# Substitutions in an antibody Fv against a HalOD1 domain protein

The target is a HalOD1 output domain-containing protein from an unclassified Halomarina.

Target sequence: MPSTDDPPDPLPAVYTASYDPGETPPSVALVLAVAEVEGVDPLELNDSLYASVDPECLDGLLRPRFDGTLRLDGHVSFRCCGYHVTVAGDGSITVSSAGCGCPE

Starting Fv, with its heavy (HC) and light (LC) chains each numbered sequentially: VH: EVQLLESGGGLVQPGGSLRLSCAASGFSLSAYPMSWVRQAPGKGLEWVSTIRGHRGYTYDAESVKGRFTISRDNSKNTLYLQMNSLRAEDTAVYYCAKNENIISRGTLHHLFDPWGQGTLVTVSS VL: QSALTQPRSVSGSPGQSVTISCTGTRSDVLDDKAVSWYQQHPGKAPKVIIYDNSKRASGVPDRFSGSKSGNTASLTISGLQAEDEADYYCSASVGGRFLFGGGTKVTVL

Co-folded model of the target and the binder:
Amino acid sequence: MPSTDDPPDPLPAVYTASYDPGETPPSVALVLAVAEVEGVDPLELNDSLYASVDPECLDGLLRPRFDGTLRLDGHVSFRCCGYHVTVAGDGSITVSSAGCGCPE
Amino acid sequence: EVQLLESGGGLVQPGGSLRLSCAASGFSLSAYPMSWVRQAPGKGLEWVSTIRGHRGYTYDAESVKGRFTISRDNSKNTLYLQMNSLRAEDTAVYYCAKNENIISRGTLHHLFDPWGQGTLVTVSS
Amino acid sequence: QSALTQPRSVSGSPGQSVTISCTGTRSDVLDDKAVSWYQQHPGKAPKVIIYDNSKRASGVPDRFSGSKSGNTASLTISGLQAEDEADYYCSASVGGRFLFGGGTKVTVL
């Protein structure tokens, strides 16, 4: 009988987008992505989303280096708004639904 | 490899119904908006319907609103178009298309990439 | 009737340049909107060649270029080749809906 104590498989993404970190700050890309997932105006999300993640810290971690090179290995994963979100310095954003196990 | 495969086209009489399917592979259908675009014989492209967002918000062209319903089954990675009250002007090749989410200049843009091969719907007496 | 107007056809000899316009039927249709361009060979599905007004899709030769000024977008094919003979459509998203131009047949003479 196979073991059932393995961690659960991650849920499939409910949203995937690309952005150019040299053109759009990761924090702006994050707001647009979550707003699209929720079907709401991005301005309605700014305060609640940024209570969960500091936009200056996110941008500082993921924006291009001084010489303009992208942070291809860099990513930040966190839980926000009932989703598991990954924002990467290579220009990708992935949102997965509540498979993160976050209590309400 | 991303692929989209439409099926369910055929000959139907005016007033009839048909359901189109689009099987997606190589990506999670739930992660992108999905669209139907049609092309009448010898004519241009016409957007029909789009489903997007986690909750599946839908947008329909005025020409099909109230008659066509886009839907998806994420467990089967399949997009559908239920077409009711069909008319002769609905005769077309129906393409399934994935909408790419691109954030550029601080704005979210959608484009159609890739497209399926299309399935022909003919509405005729 | 399309909300985006394109010429029905354009033609050029190999090596020449052709330009296809895409103009909103009202003066504000394309203001602040991103335009994409699709190529369709006979009997084939369309494929994207230009997005966000001027960015080329992956694998598209640099002889394809796009631009937009106000309510008019343009696709230019420089160094015209026989395989460029196809139909070309502009598209934009407005209010959650998508518009396509009526299409332009490019003929290589």
């Amino acid at each position: 009988m196979p073991s059932t104590d393995d961690p659960p498989d991650p849920l499939p993404a409910v949203y995937t987008a690309s952005y150019d970190p040299g053109e759009t700050p990761p924090s702006v890309a994050l707001v647009l992505a979550v707003a699209e997932v929720e079907g709401v105006d991005p301005l309605e999300l700014n305060d609640s989303l940024y209570a969960s993640v500091d936009p200056e810290c996110l941008d500082g971690l993921l924006r291009p280096r001084f010489d303009g090179t992208l942070r291809l290995d860099g990513h930040v994963s966190f839980r926000c708004c009932g989703y598991h979100v990954t924002v990467a310095g290579d220009g990708s954003i992935t949102v997965s639904s509540a498979g993160c196990g976050c209590p309400e | 490899e991303v692929q989209l495969l439409e099926s369910g086209g055929g000959l139907v009489q005016p007033g009839g119904s048909l359901r189109l399917s689009c099987a997606a592979s190589g990506f999670s259908l739930s992660a992108y908006p999905m669209s139907w675009v049609r092309q009448a014989p010898g004519k241009g492209l016409e957007w029909v319907s789009t489903i997007r967002g986690h909750r599946g918000y839908t947008y329909d062209a005025e020409s099909v609103k109230g008659r066509f319903t886009i839907s998806r089954d994420n467990s089967k990675n399949t997009l559908y178009l239920q077409m009711n009250s069909l008319r002769a002007e609905d005769t077309a090749v129906y393409y399934c298309a994935k909408n790419e989410n691109i954030i550029s200049r601080g704005t979210l843009h959608h484009l159609f990439d890739p497209w399926g091969q299309g399935t022909l719907v003919t509405v005729s007496s | 009737q399309s909300a985006l107007t394109q010429p029905r056809s354009v033609s050029g000899s190999p090596g020449q340049s052709v330009t296809i316009s895409c103009t909103g039927t009202r003066s504000d249709v394309l203001d602040d909107k991103a335009v994409s361009w699709y190529q369709q060979h006979p009997g084939k599905a369309p494929k994207v060649i230009i997005y966000d007004n001027s960015k080329r899709a992956s694998g598209v030769p640099d002889r394809f270029s796009g631009s937009k000024s106000g309510n008019t977008a343009s696709l230019t094919i420089s160094g015209l080749q026989a395989e460029d003979e196809a139909d070309y459509y502009c598209s934009a998203s407005v209010g959650g809906r998508f518009l396509f131009g009526g299409g332009t047949k490019v003929t290589v003479l």

Every structure and every change in binding described here comes from prediction, not measurement.

## The heavy-chain loops and the target's strand and helix

Does HC N101S help or hurt predicted binding? It helps, and this design becomes the incumbent. In CDR-H3, the asparagine lies against target Y15 and A17 and hydrogen-bonds to the backbone of T16 and S18. Serine concentrates on Y15, touching it and hydrogen-bonding to it. The smaller side chain may let the loop settle more comfortably beside this strand.

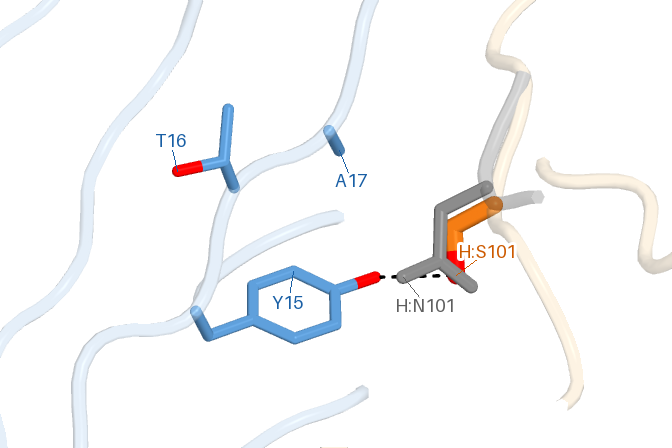
HC N101S beside target Y15, T16 and A17, with the old side chain in gray, the new one in orange and target residues in blue. These views use one predicted model apiece and draw its polar contacts as dashes; only those that persist from model to model count as bonds in the text.

Does HC S28D favour binding or disfavour it? Neither, the prediction suggests, so the incumbent keeps its serine. This CDR-H1 residue only grazes target L11, P12 and A13. Aspartate does likewise and also brushes V14, but none of these offers its charge a partner.

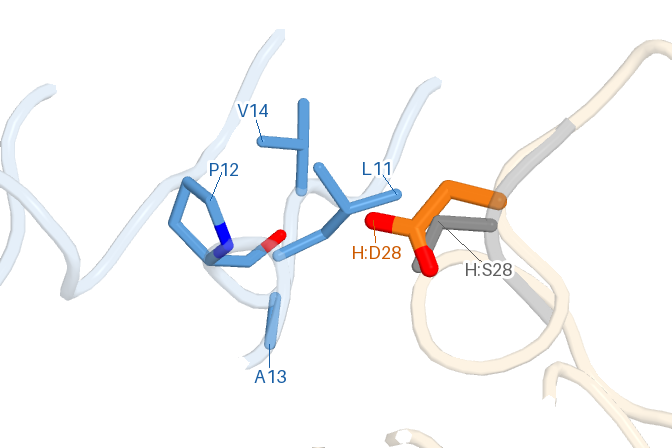
HC S28D near target L11, P12, A13 and V14, with the old binder overlaid on the new pose.

Would HC Y32K with HC G53Y strengthen the binder's grip? No, the predicted grip is far weaker. In the incumbent, HC Y32 rests on target Y15 and hydrogen-bonds to the T16 backbone, while HC G53 in CDR-H2 skims target E36 through G39. The variant cannot be placed reliably, so its contacts are unknown. Losing the ring or crowding the helix end could each be responsible.

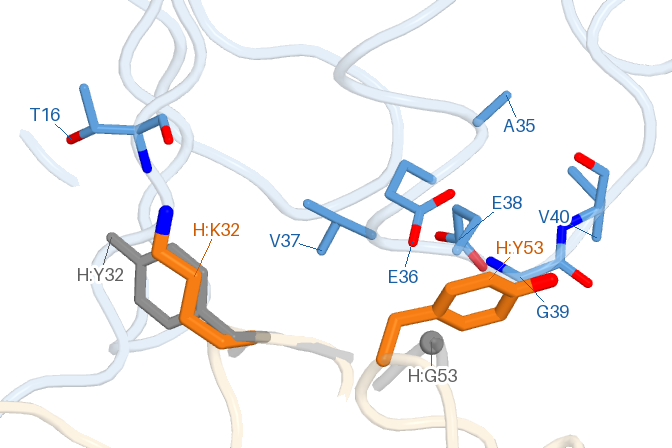
HC Y32K and HC G53Y, overlaid on the earlier design's pose, near target T16 and A35 through V40.

Does pairing HC G26K with HC H54R help or hurt? It is predicted to help, and both substitutions enter the incumbent. In CDR-H2, arginine keeps the histidine's backbone hydrogen bond with target V37 and adds a salt bridge to E38. HC K26 just reaches target L11, where glycine has no steady contact. The new charge pair is the likelier cause, though neither substitution is tested alone.

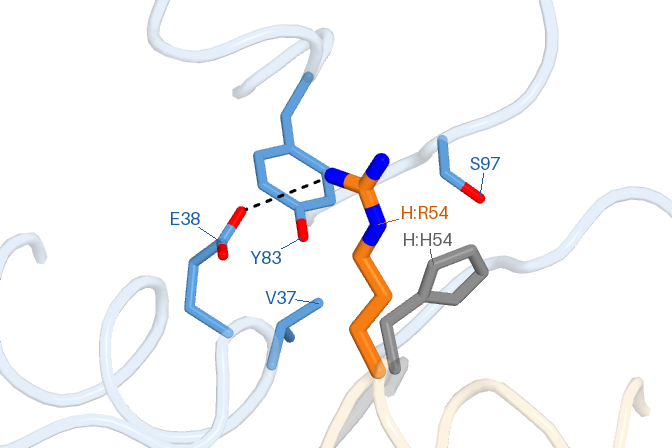
HC H54R with target V37, E38, Y83 and S97.

## The target's nonpolar surfaces

Is binding favoured or disfavoured by HC I103L? It is strongly disfavoured in the model. This CDR-H3 isoleucine nestles among target Y19, T24, A29 and L32, its backbone bonded to S18. Leucine keeps most of that but trades T24 for A17, and HC S101 loses its own backbone bond to target S18. The two side chains are isomers, so the site appears sensitive to where the chain branches.

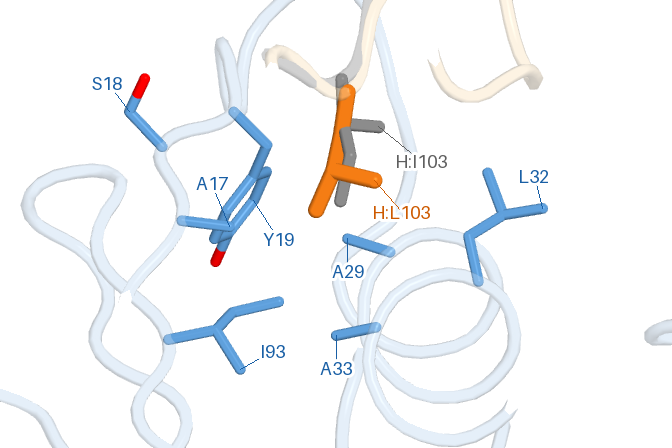
HC I103L among target A17, S18, Y19, A29, L32, A33 and I93.

Would HC A31L tighten the hold on the target? Yes, computed binding strengthens, and the leucine is carried forward. Alanine in CDR-H1 already touches target A13, V14 and Y15. Leucine keeps these and extends to V37, while HC R54 gains contact with target V37 and Y83. A longer nonpolar side chain probably fills space between strand and helix.

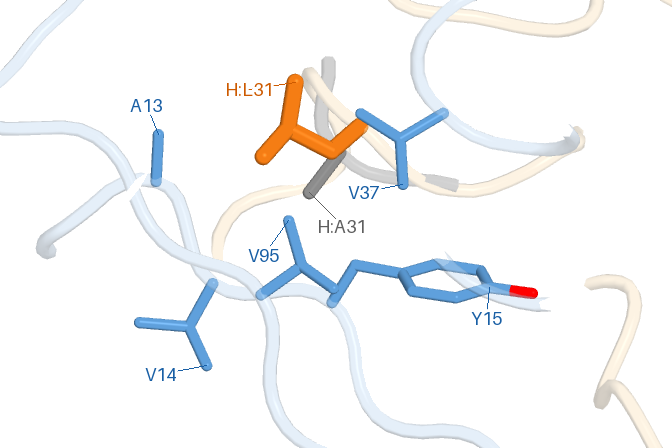
HC A31L with target A13, V14, Y15, V37 and V95.

Does HC L108F help or hurt? It hurts predicted binding badly. The CDR-H3 leucine sits against L32 and E36 on the target helix. Phenylalanine touches A33 as well, but HC H110 loses its hydrogen bond to target E36, and HC S101 parts from target A17. The ring may fit the helix surface poorly and disturb its neighbours.

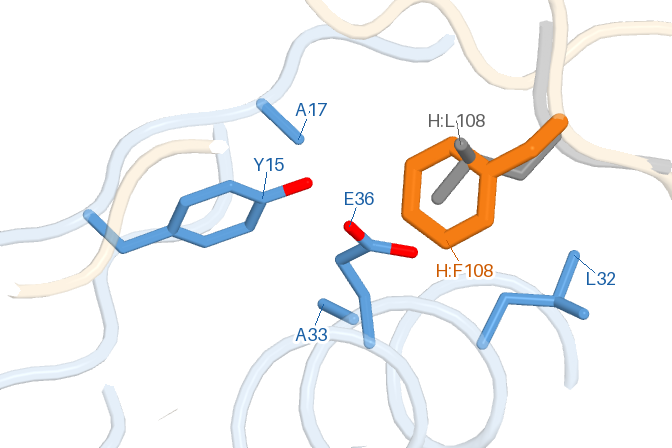
HC L108F with target Y15, A17, L32, A33 and E36.

Does HC G106F favour binding or work against it? Neither, as modelled, and the glycine stays. It lies in CDR-H3 at the margin of target T24 and L32, whereas phenylalanine reaches onto V28. HC S104 and HC R105 gain hydrogen bonds, but LC D52 comes close to target E23, another negative charge. Repulsion there may offset the gains.

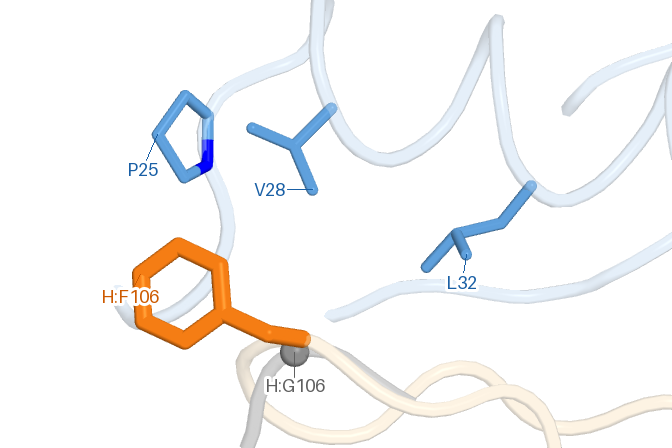
HC G106F near target P25, V28 and L32.

## Around target Y15

Would HC L31N make the grip firmer? No, it is predicted to weaken it. Asparagine still touches target V37 and hydrogen-bonds to the A13 backbone, but gives up leucine's packing against A13, V14 and Y15. A polar bond seems a poor exchange for covering this nonpolar patch.

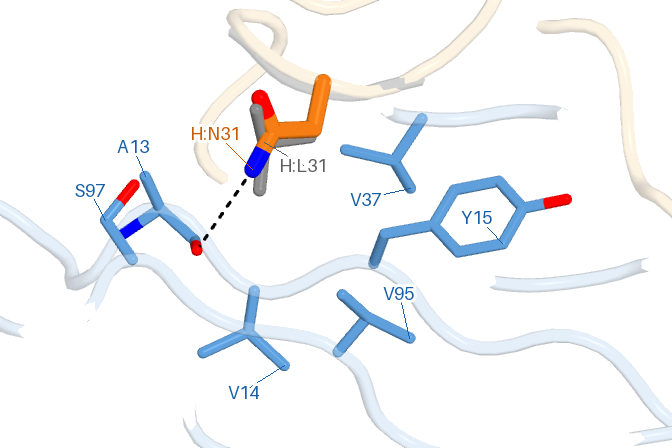
HC L31N with target A13, V14, Y15, V37, V95 and S97.

Is HC S101R a help or a hindrance? A large hindrance, by prediction. Arginine retains serine's contacts with target Y15 and A17 and adds a salt bridge to E36. However, the backbone hydrogen bond with target S18 disappears, as does the packing of HC R54 on target V37. Accommodating the long side chain may pull the loop off the strand, at a cost the salt bridge cannot repay.

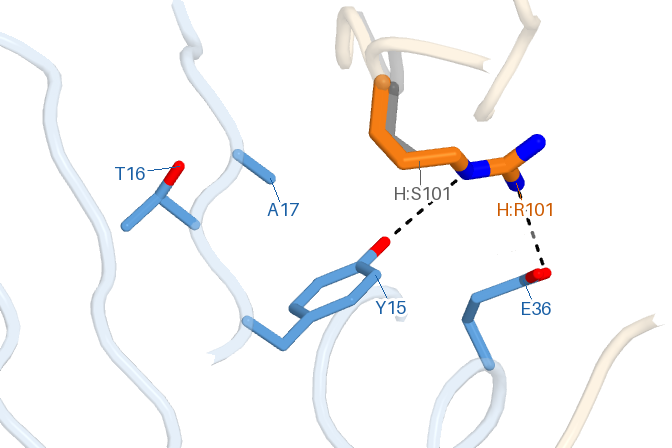
HC S101R with target Y15, T16, A17 and E36.

Does HC L31E favour or disfavour binding? It sharply disfavours computed binding. Glutamate lies along target A13, V14 and Y15 as leucine does, but loses V37 and hydrogen-bonds to S97 instead. The likely penalty comes from drawing a charge out of water into nonpolar surroundings.

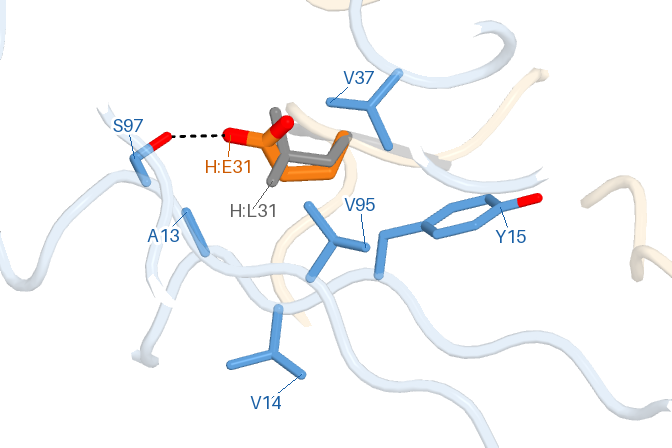
HC L31E with target A13, V14, Y15, V37, V95 and S97.

Would HC L31W together with HC I102Y strengthen the hold? No, the expected hold is weaker. Tryptophan keeps leucine's partners and spreads to target Y83, V95 and S96, while HC R54 stops packing against Y83. HC residue 102 only skims target S18, before and after. The large ring may crowd its neighbours, but the effects of the two substitutions cannot be separated.

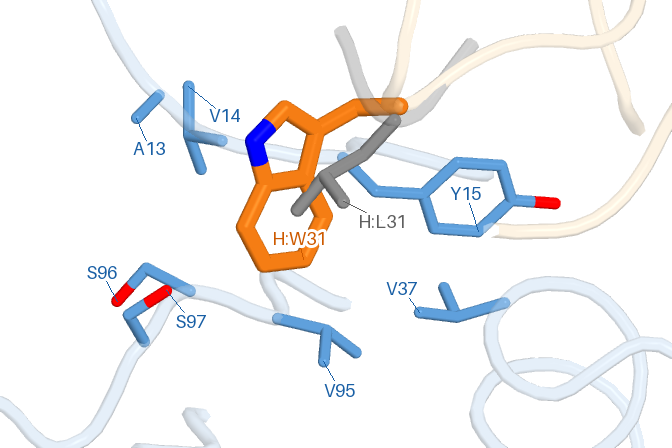
HC L31W with target A13, V14, Y15, V37 and V95 through S97.

Does HC Y32Q help or hurt? Neither, in the prediction, so the incumbent stands. Tyrosine leans on target Y15 and bonds to the T16 backbone. Glutamine bonds to the backbone of target V14 instead, and HC P33 takes up contact with Y15. This alternative way of holding the strand may explain the even result.

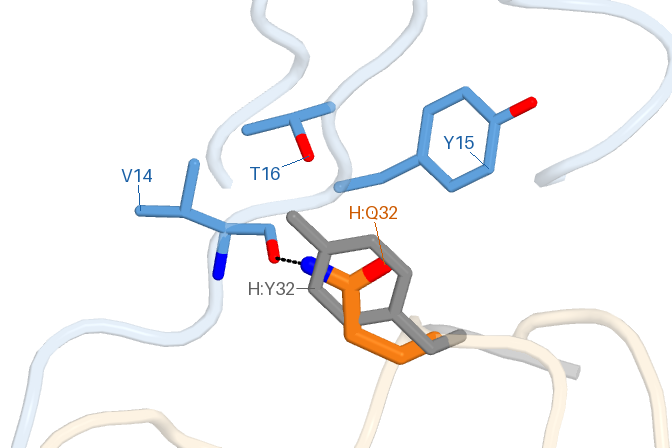
HC Y32Q beside target V14, Y15 and T16.

Is HC L31K favourable or unfavourable for binding? It is modelled as very unfavourable. Compared with leucine, lysine loses target V14, reaches Y83 and hydrogen-bonds to S97, while HC R54 loses its packing on target V37 and Y83. Since glutamate also fares badly here, the patch appears to resist charge of either sign.

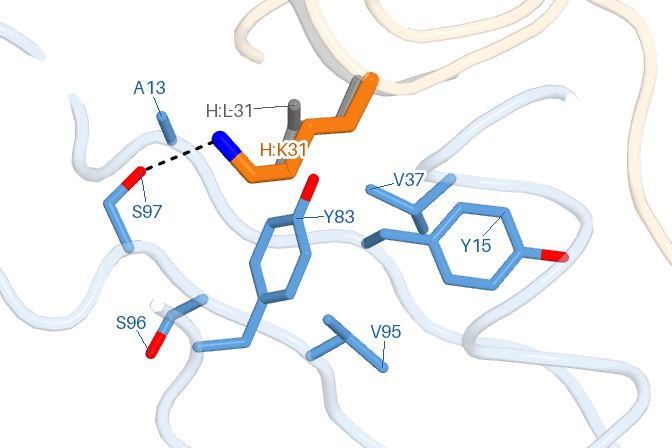
HC L31K with target A13, Y15, V37, Y83 and V95 through S97.

## CDR-H3 and the helix face

Would HC E100Q with HC S101F improve the grip? No, predicted binding weakens. Glutamine hydrogen-bonds to the backbone of target T16, which glutamate scarcely reaches. Phenylalanine extends from target Y15 and A17 to A33, E36 and V37, but lacks serine's backbone bond with S18, and HC Y32 loses its bond to target T16. The pattern recalls HC S101R and suggests a cost for bulk, although HC E100Q may contribute.

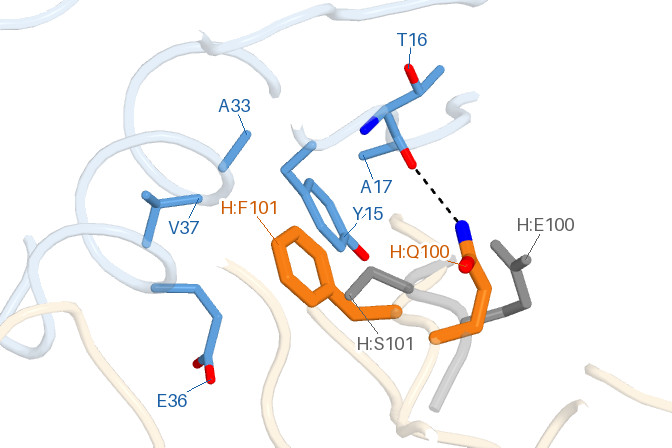
HC E100Q and HC S101F with target Y15, T16, A17, A33, E36 and V37.

Does HC L108Y help or hurt? It is predicted to hurt a great deal. Tyrosine meets target L32 and E36 just as leucine does. Nearby CDR-H3 residues gain hydrogen bonds to target E23 and T24, while HC R54 loses its packing on target V37. These contacts do not explain so large a drop, but the similar result with phenylalanine suggests that an aromatic ring is a poor fit here.

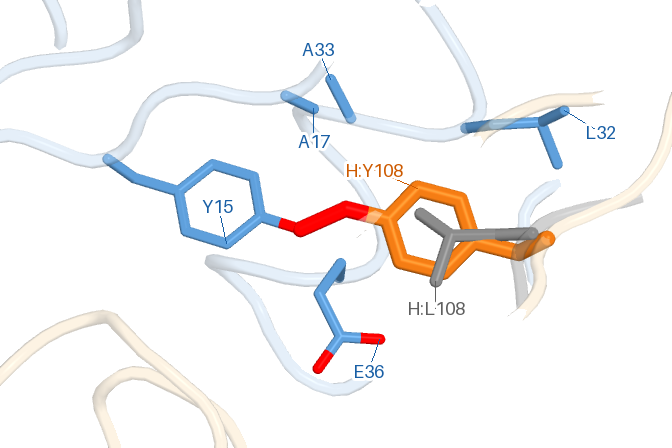
HC L108Y with target Y15, A17, L32, A33 and E36.

## The whole interface

The best design carries HC G26K, HC A31L, HC H54R and HC N101S. It is predicted to bind far better than the starting Fv, and its interface is modelled with confidence.

Its sequence: VH: EVQLLESGGGLVQPGGSLRLSCAASKFSLSLYPMSWVRQAPGKGLEWVSTIRGRRGYTYDAESVKGRFTISRDNSKNTLYLQMNSLRAEDTAVYYCAKNESIISRGTLHHLFDPWGQGTLVTVSS VL: QSALTQPRSVSGSPGQSVTISCTGTRSDVLDDKAVSWYQQHPGKAPKVIIYDNSKRASGVPDRFSGSKSGNTASLTISGLQAEDEADYYCSASVGGRFLFGGGTKVTVL

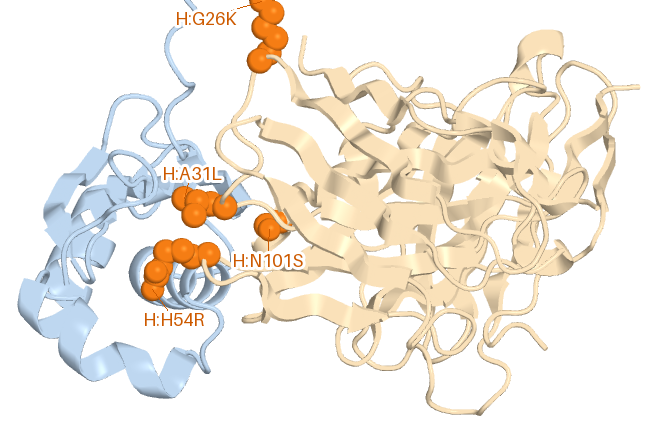
The whole final complex, with the target in pale blue, the binder in pale orange and side chains that differ from the start as orange spheres.

What does this target want from a binder? The predictions favour aliphatic side chains of particular shapes: leucine at HC 31 against target A13, V14, Y15 and V37, isoleucine at HC 103 among target Y19, T24, A29 and L32, and leucine at HC 108 against target L32 and E36. They also favour a small serine at HC 101, which bonds to target Y15 and joins HC I103 in pairing with the backbone of target S18.

Around that core, the favoured design meets the acidic end of the helix with positive charge. HC R52 pairs with target E36 and HC R54 with target E38, though the benefit of the latter is seen only alongside HC G26K. HC positions 28, 32 and 106 each tolerate the single substitution tried there, without gain.

The predictions argue against polar or charged side chains at HC 31, bulky ones at HC 101, leucine at HC 103 and aromatic rings at HC 108. On this surface, a side chain that fits and preserves the backbone pairing tends to fare better than one that simply touches more of the target.